# Reading a nanobody interface on Fbal_3118

The target is the UPF0251 protein Fbal_3118 from Ferrimonas balearica, or possibly one domain of it.

Target sequence: MVRPRKPRCLCANAPCSLFKPNGIPARDLPRQRLTAEEFEALSLVDAEGLNQLQAAERMGVSRQTLGNALGRARRKIAEAITQGHAIELPSEVEGA

The binder is a 126-residue nanobody, numbered sequentially rather than by an antibody scheme.

Starting sequence: QVQLVESGGGLVQAGDSLRLSCAASGRTSSIKDVAWFRQAPGKEREFVAAITWNVGITYYADSVRGRFTISKDNAKNTVNLRMNSLKSEDTAIYYCAAQEIFGLLRADREDLYDYWGQGTQVTVSS

Predicted structure:
């Protein structure tokens, strides 16, 4: 065997985090995938408490872009929790 | 307060590999992101790579993508930079830096980093 097999997720090149309900294998669950933009928006506004203007400036995006990413992130988390989906975090920021 | 100490620098030949370590101590629970920066003689300090402390999301400068790998050792509170295929232009002092607020999408902004190490020298000879 060329290497130990990790569970297949979108984190092939780096450590990843997958949040899921207990008792069901990850491959058998629908997935909500957060982009890096969505993850950072959620983190800055809802976890750190920055307002949307502050978060947008820190992310280098418009306030409207921040608000859209935040809305998508919140919906994905809410759907995962209420419907039993896995939540897949990003592994790498694209375009660096 | 957070303290950062880099180690692992040295003199190597082009094409070699080298592994840098950044050991974090103090209030490490406050850390959100860690990055490596480097400064060559006579040049401005530039971003190399960053990683989120808890979940391991990475970000690389284009000049090192595919050659360098940033990772975190959770047991040791250490962020590592594995540098493969080193070139003479990689010669620099390498600094570890940490943020207490997420800033991964703009990890290249030096003004976002709250703590800095003293740096470790990497010299790549032909």
């Amino acid at each position: 065997m060329v290497r130990p097999r990790k569970p297949r997720c979108l984190c092939a090149n780096a450590p990843c985090s997958l949040f899921k309900p207990n008792g069901i294998p990850a491959r058998d669950l629908p997935r909500q995938r957060l982009t890096a933009e969505e993850f950072e928006a959620l983190s800055l506004v809802d976890a750190e408490g920055l307002n949307q203007l502050q978060a947008a400036e820190r992310m280098g995006v418009s306030r409207q872009t921040l608000g859209n990413a935040l809305g998508r992130a919140r919906r994905k988390i809410a759907e995962a929790i209420t419907q039993g989906h896995a939540i897949e975090l990003p592994s790498e920021v694209e375009g660096a | 307060q957070v303290q950062l100490v880099e180690s692992g620098g040295g003199l190597v030949q082009a094409g070699d590999s080298l592994r840098l370590s950044c050991a974090a101590s103090g209030r490490t629970s406050s850390i959100k992101d860690v990055a490596w920066f480097r400064q060559a003689p006579g040049k401005e300090r530039e971003f190399v790579a960053a990683i989120t402390w808890n979940v391991g999301i990475t970000y690389y400068a284009d000049s090192v993508r595919g050659r360098f790998t940033i990772s975190k050792d959770n047991a040791k509170n250490t962020v590592n930079l594995r540098m493969n295929s080193l070139k003479s232009e990689d010669t620099a002092i390498y600094y570890c830096a940490a943020q207490e607020i997420f800033g991964l999408l703009r990890a290249d902004r030096e003004d976002l980093y709250d703590y800095w190490g003293q740096g470790t020298q990497v010299t790549v000879s032909s």

The target site combines helical residues, including Phe39, Glu40 and Glu57 to Met59, with a loop running from Leu89 to Val93. The binder's CDR2 lies along that loop, while CDR3 mainly meets the helices.

All structures and outcomes here are computed predictions, and none comes from an assay. Each candidate carries one replacement and is compared with the parent sequence, the best design up to that point.

## 1. R109P

Once R109P is made, binding is expected to decrease sharply. The binder's Arg109, in CDR3, forms a salt bridge with target Glu57. Proline removes the charge and constrains the backbone, and either could matter, but the candidate has no reliable pose to inspect.

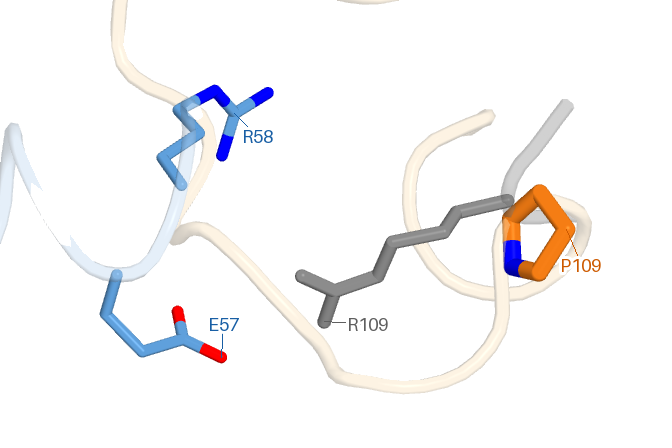
R109P overlaid on the parent's pose near target Glu57 and Arg58, with the old side chain gray, the new one orange and the target blue. In every panel, a dashed line is a polar contact in that particular model; some don't hold up in repeat predictions, and the text doesn't count them.

## 2. I57D

Predicted binding after I57D is greatly reduced. The binder's Ile57, in CDR2, rests against target Phe39, Pro90 and Glu92. The candidate cannot be placed with confidence, but a negative charge probably suits neither the nonpolar rings nor the neighboring acid.

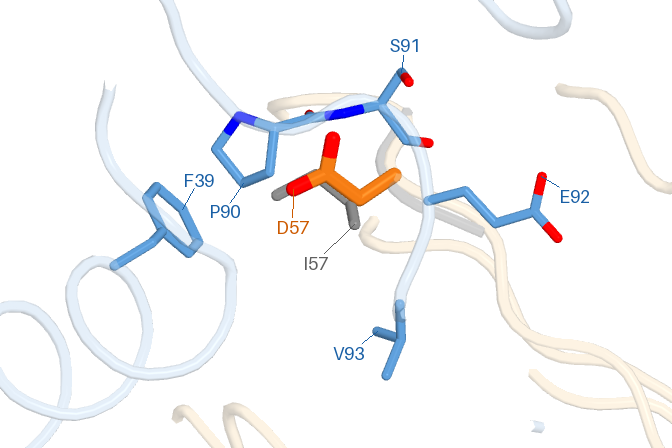
I57D overlaid on the parent's pose, with target Phe39 and Pro90 to Val93.

## 3. L104K

With L104K, the binder's modelled hold loosens greatly. Leu104 in CDR3 touches target Val93 and hydrogen-bonds through its backbone to target Glu40. No dependable pose emerges for lysine; the position plausibly needs a nonpolar side chain despite the acid nearby.

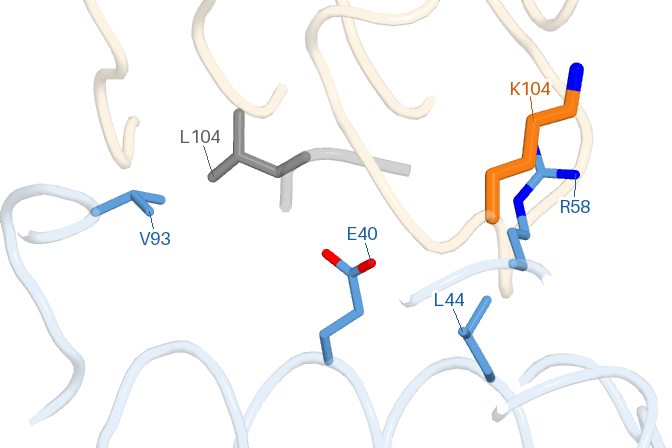
L104K overlaid on the parent's pose, with target Glu40, Leu44, Arg58 and Val93.

## 4. G56T

G56T is predicted to be favorable. The binder's Gly56, in CDR2, only grazes target Pro15 and Ser91, and threonine likewise brushes Ser17, Pro90 and Ser91. Binder Leu105 trades target Val93 for Ala36. These contacts explain little, though threonine may steady the loop by restricting its backbone. G56T is carried forward.

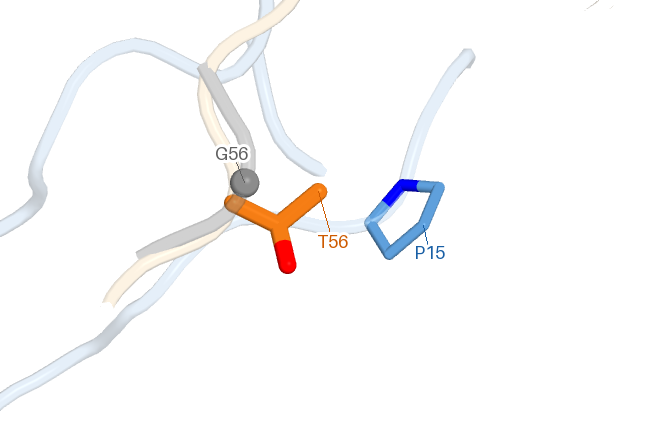
G56T, with target Pro15.

## 5. T58R

If T58R is introduced, the computed verdict is improvement. The binder's Thr58 makes backbone-to-backbone hydrogen bonds with target Ser91 and Val93. Arginine keeps these and gives up a further bond to the Ser91 backbone. Its charge may complement nearby target Glu92, although no salt bridge appears. T58R joins the parent sequence.

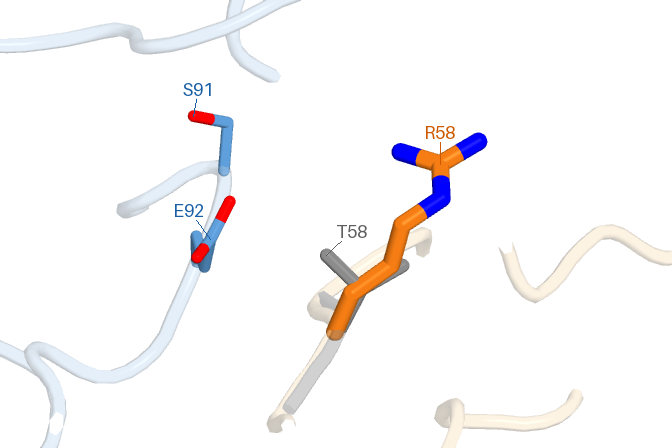
T58R, with target Ser91 and Glu92.

## 6. L105F

Under L105F, predicted binding is much worse. The binder's Leu105 lies against target Ala36, Glu37 and Glu40, with an intermittent-looking contact to Val93. Phenylalanine exchanges Val93 for Met59 and keeps the backbone bond to Glu40. The ring may be too bulky for this helical surface.

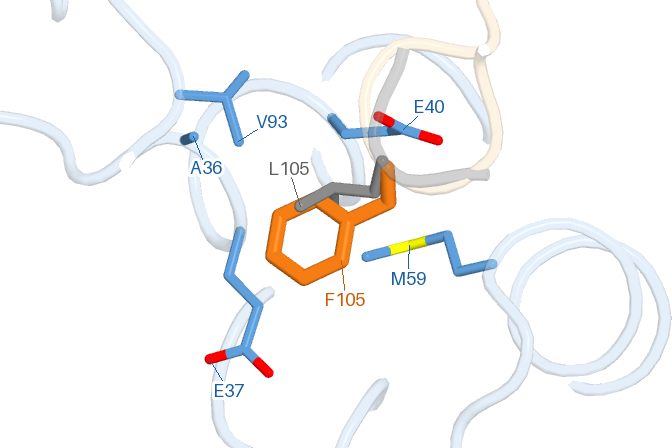
L105F, with target Ala36, Glu37, Glu40, Met59 and Val93.

## 7. R58K

Once R58K is made, binding is expected to stay about level. Lysine at binder position 58 preserves the backbone bonds to target Ser91 and Val93, suggesting that either long, positive side chain serves. The parent sequence keeps arginine.

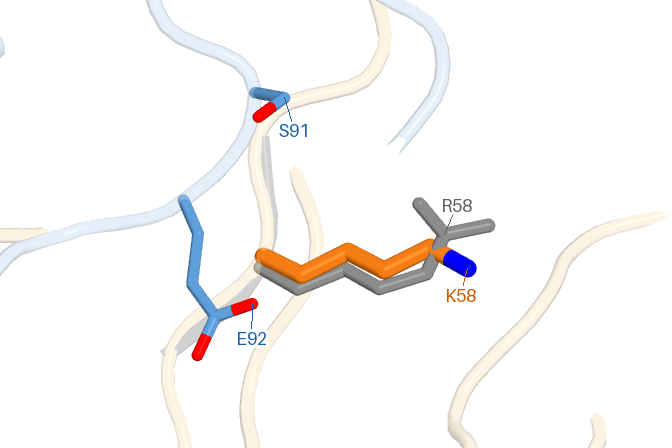
R58K, with target Ser91 and Glu92.

## 8. L112V

Predicted binding after L112V is reduced. The binder's Leu112, in CDR3, leans against target Arg58, whereas the shorter valine makes no lasting target contact. Binder Arg106 gains contact with target Gly60 and a bond to the Glu57 backbone, apparently without compensating.

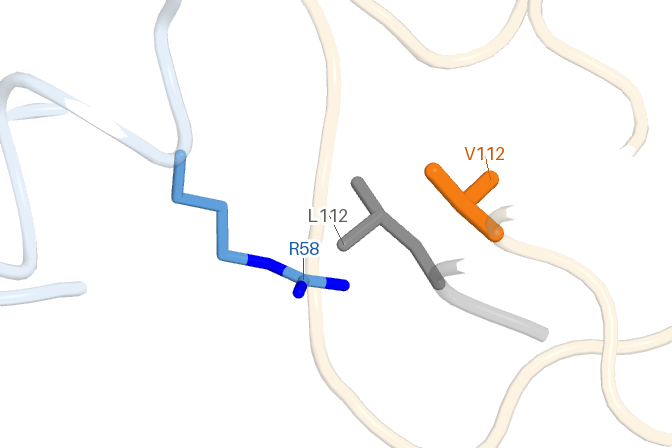
L112V, with target Arg58.

## 9. L112I

With L112I, the modelled hold loosens greatly. Isoleucine matches leucine in size but only skims target Arg58. Like valine, it branches next to the backbone, so shape seems to matter more than volume here.

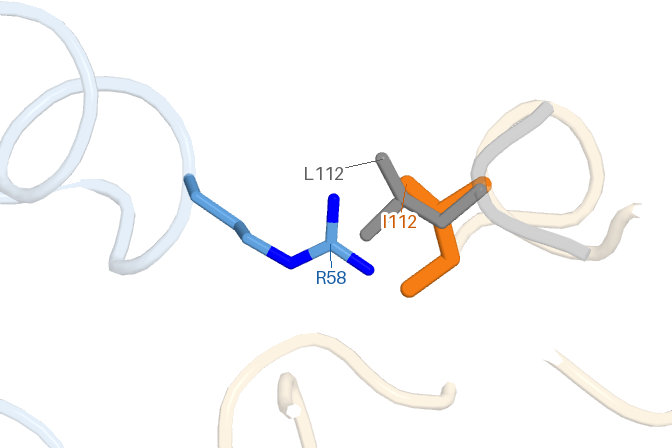
L112I, with target Arg58.

## 10. L105I

L105I is predicted to have little effect, and leucine stays. Isoleucine retains target Ala36, Glu37 and Glu40, along with the backbone bond, but loses Val93. That loss is therefore unlikely to explain the phenylalanine result, which makes bulk the better guess.

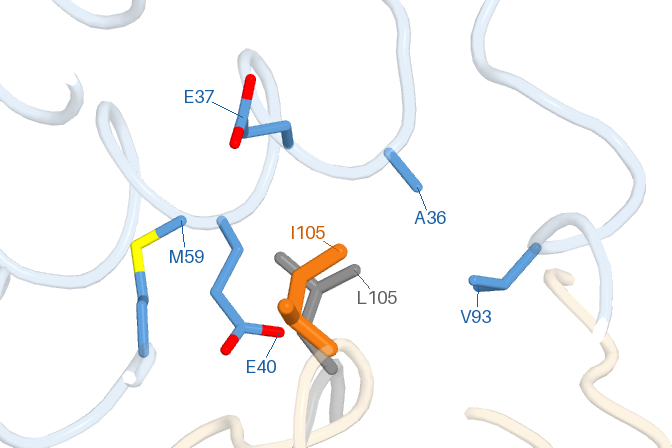
L105I, with target Ala36, Glu37, Glu40, Met59 and Val93.

## 11. F102L

If F102L is introduced, the computed verdict is improvement. The binder's Phe102, in CDR3, contacts target Phe39 and Ser43; leucine contacts Phe39 and Glu40 and keeps the backbone bond to target Arg58. Binder Leu104 also takes over from Leu105 in nestling against Glu40. The smaller side chain may let the loop settle more comfortably on the helix. F102L is carried forward.

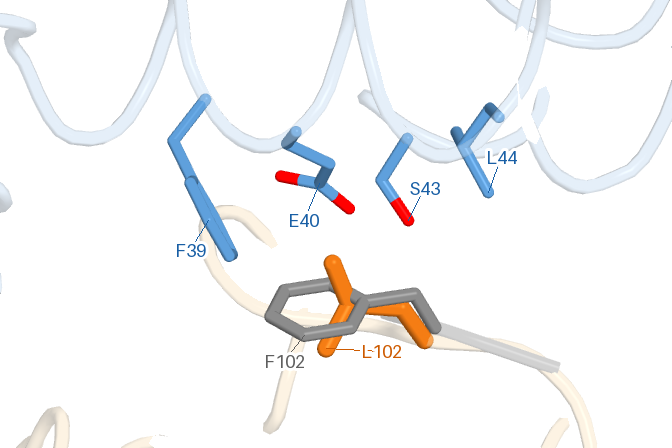
F102L, with target Phe39, Glu40, Ser43 and Leu44.

## 12. T52S

Under T52S, predicted binding is much worse. Neither side chain at this CDR2 position makes sustained target contact. Yet binder Leu104 stops packing against target Glu40 and Val93, while Leu105 returns to Glu40. Threonine's methyl group may support the binding loops from within.

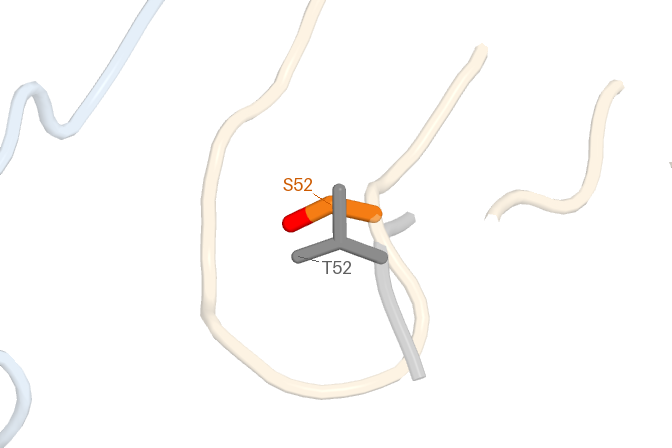
T52S, with no target residue close enough to draw.

## 13. R58H

Once R58H is made, binding is expected to decrease. Histidine keeps the backbone pairing with target Ser91 and Val93 and adds a bond to the Ser91 backbone, while binder Arg106 reaches target Gly60. Added contacts do not ensure a gain: histidine is shorter and mostly neutral, which may suit this spot less.

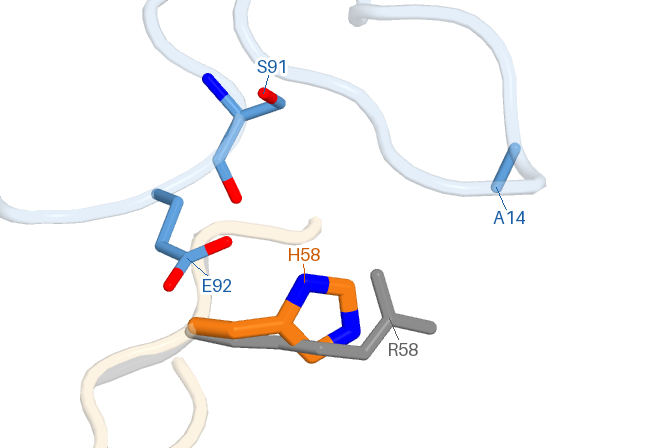
R58H, with target Ala14, Ser91 and Glu92.

## 14. Q99L

Predicted binding after Q99L is reduced. The binder's Gln99, in CDR3, hydrogen-bonds to target Arg58. Leucine has no polar group to offer and makes only glancing contact, which likely accounts for the decline.

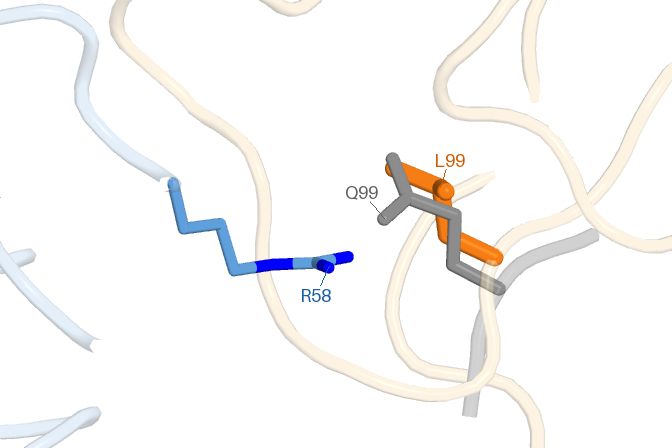
Q99L, with target Arg58.

## 15. Q99D

With Q99D, the modelled hold loosens greatly, even though aspartate turns the hydrogen bond with target Arg58 into a salt bridge. Binder Val55 loses target Phe39, and Leu105 shifts from Ala36 to Glu40. The shorter, charged side chain may satisfy the arginine at the expense of the wider fit.

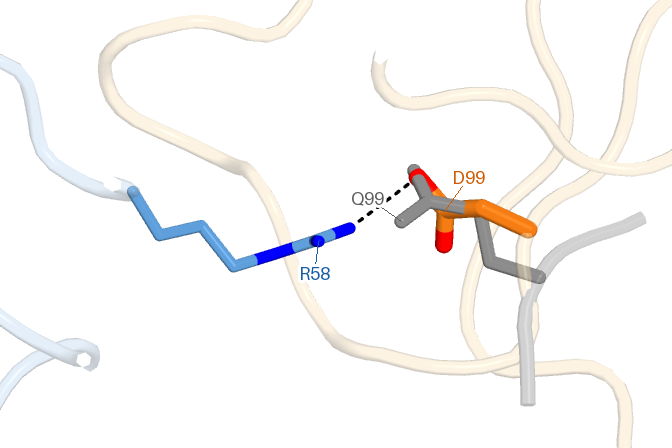
Q99D, with target Arg58.

## 16. L112I

L112I, now on the parent sequence containing Leu102, is predicted to be strongly unfavorable. Where leucine meets target Arg58, isoleucine's contacts cannot be read, because the pose is too uncertain. The repeated result supports a preference for leucine's shape.

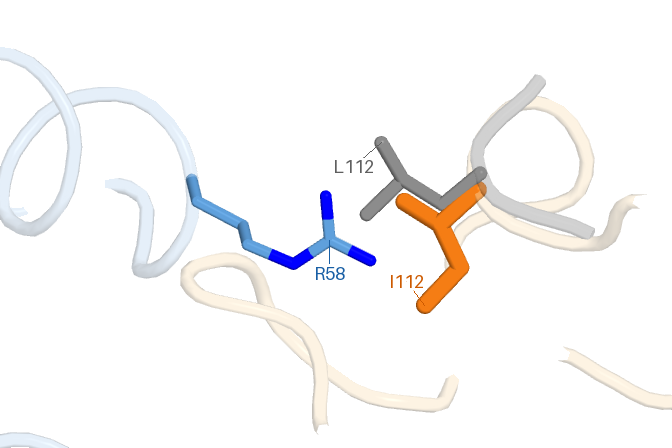
L112I overlaid on the parent's pose, with target Arg58.

## 17. R58T

If R58T is introduced, the computed verdict is impairment. The original threonine keeps the backbone pairing and regains its extra bond to target Ser91, while Leu105 replaces Leu104 against target Glu40. As with histidine, the extra bond seems worth less than a long, positive side chain.

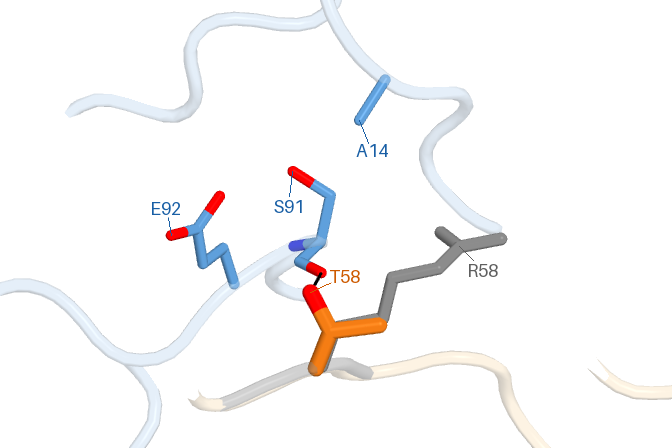
R58T, with target Ala14, Ser91 and Glu92.

## 18. R106M

Under R106M, predicted binding is worse. The binder's Arg106, in CDR3, lies against target Met59. Methionine touches both Met59 and Gly60, and binder Leu105 moves from target Ala36 to Met59. That shift, or the loss of positive charge near target Glu57, may outweigh the added contact.

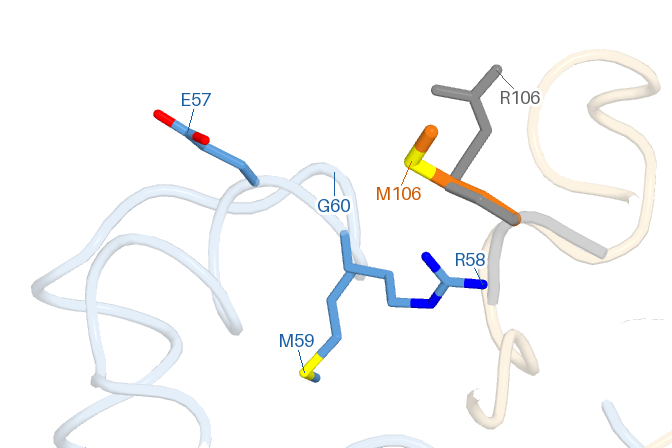
R106M, with target Glu57 to Gly60.

## 19. L104F

Once L104F is made, binding is expected to decrease sharply. Phenylalanine keeps target Val93 and the backbone bond to Glu40, but no longer sits snugly against Glu40; binder Leu105 now touches both. Together with the lysine result, this suggests a need for a nonpolar side chain of moderate size.

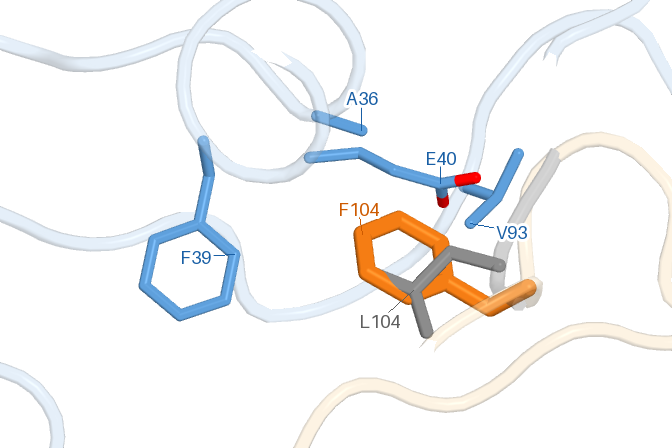
L104F, with target Ala36, Phe39, Glu40 and Val93.

## The resulting design

The best design is candidate 11, which combines G56T, T58R and F102L. Its predicted binding is far better than that of the starting sequence, and its modelled interface is moderately confident.

Final sequence: QVQLVESGGGLVQAGDSLRLSCAASGRTSSIKDVAWFRQAPGKEREFVAAITWNVTIRYYADSVRGRFTISKDNAKNTVNLRMNSLKSEDTAIYYCAAQEILGLLRADREDLYDYWGQGTQVTVSS

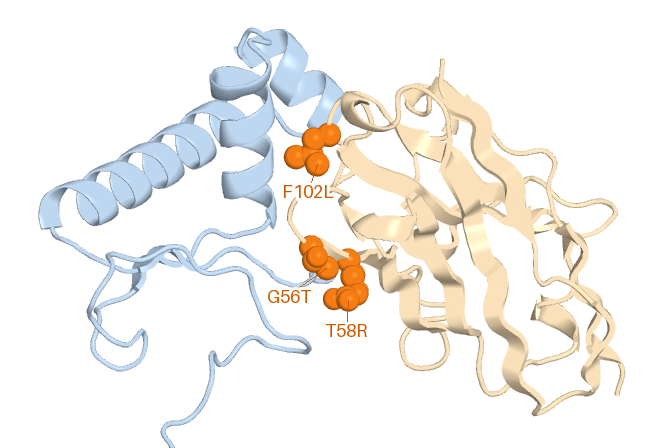
The final complex, with the target pale blue, the binder pale orange and the side chains that differ from the start as orange spheres.

## What the predictions favor

Along the target's Leu89 to Val93 loop and neighboring Phe39, the predictions favor nonpolar Ile57, threonine over glycine at binder position 56, and arginine or lysine at 58 with its backbone pairing intact. Thr52 appears to matter from behind the interface.

Against the helix bearing target Glu40, they favor medium aliphatic side chains: leucine at binder positions 102 and 104, and leucine or isoleucine at 105. Around target Glu57 to Met59, they favor neutral, polar Gln99 and nonpolar Leu112 beside target Arg58, with arginines at binder positions 106 and 109. Binder Val55 against target Phe39, and the salt bridges from binder Lys32 to Glu48 and Arg65 to Glu92, also feature in the interface but are untested.

The predictions argue against phenylalanine at binder positions 102, 104 and 105, aspartate at 57 or 99, lysine at 104, proline at 109, and valine or isoleucine at 112. An extra hydrogen bond or salt bridge is not enough in these models unless the surrounding fit is also favorable.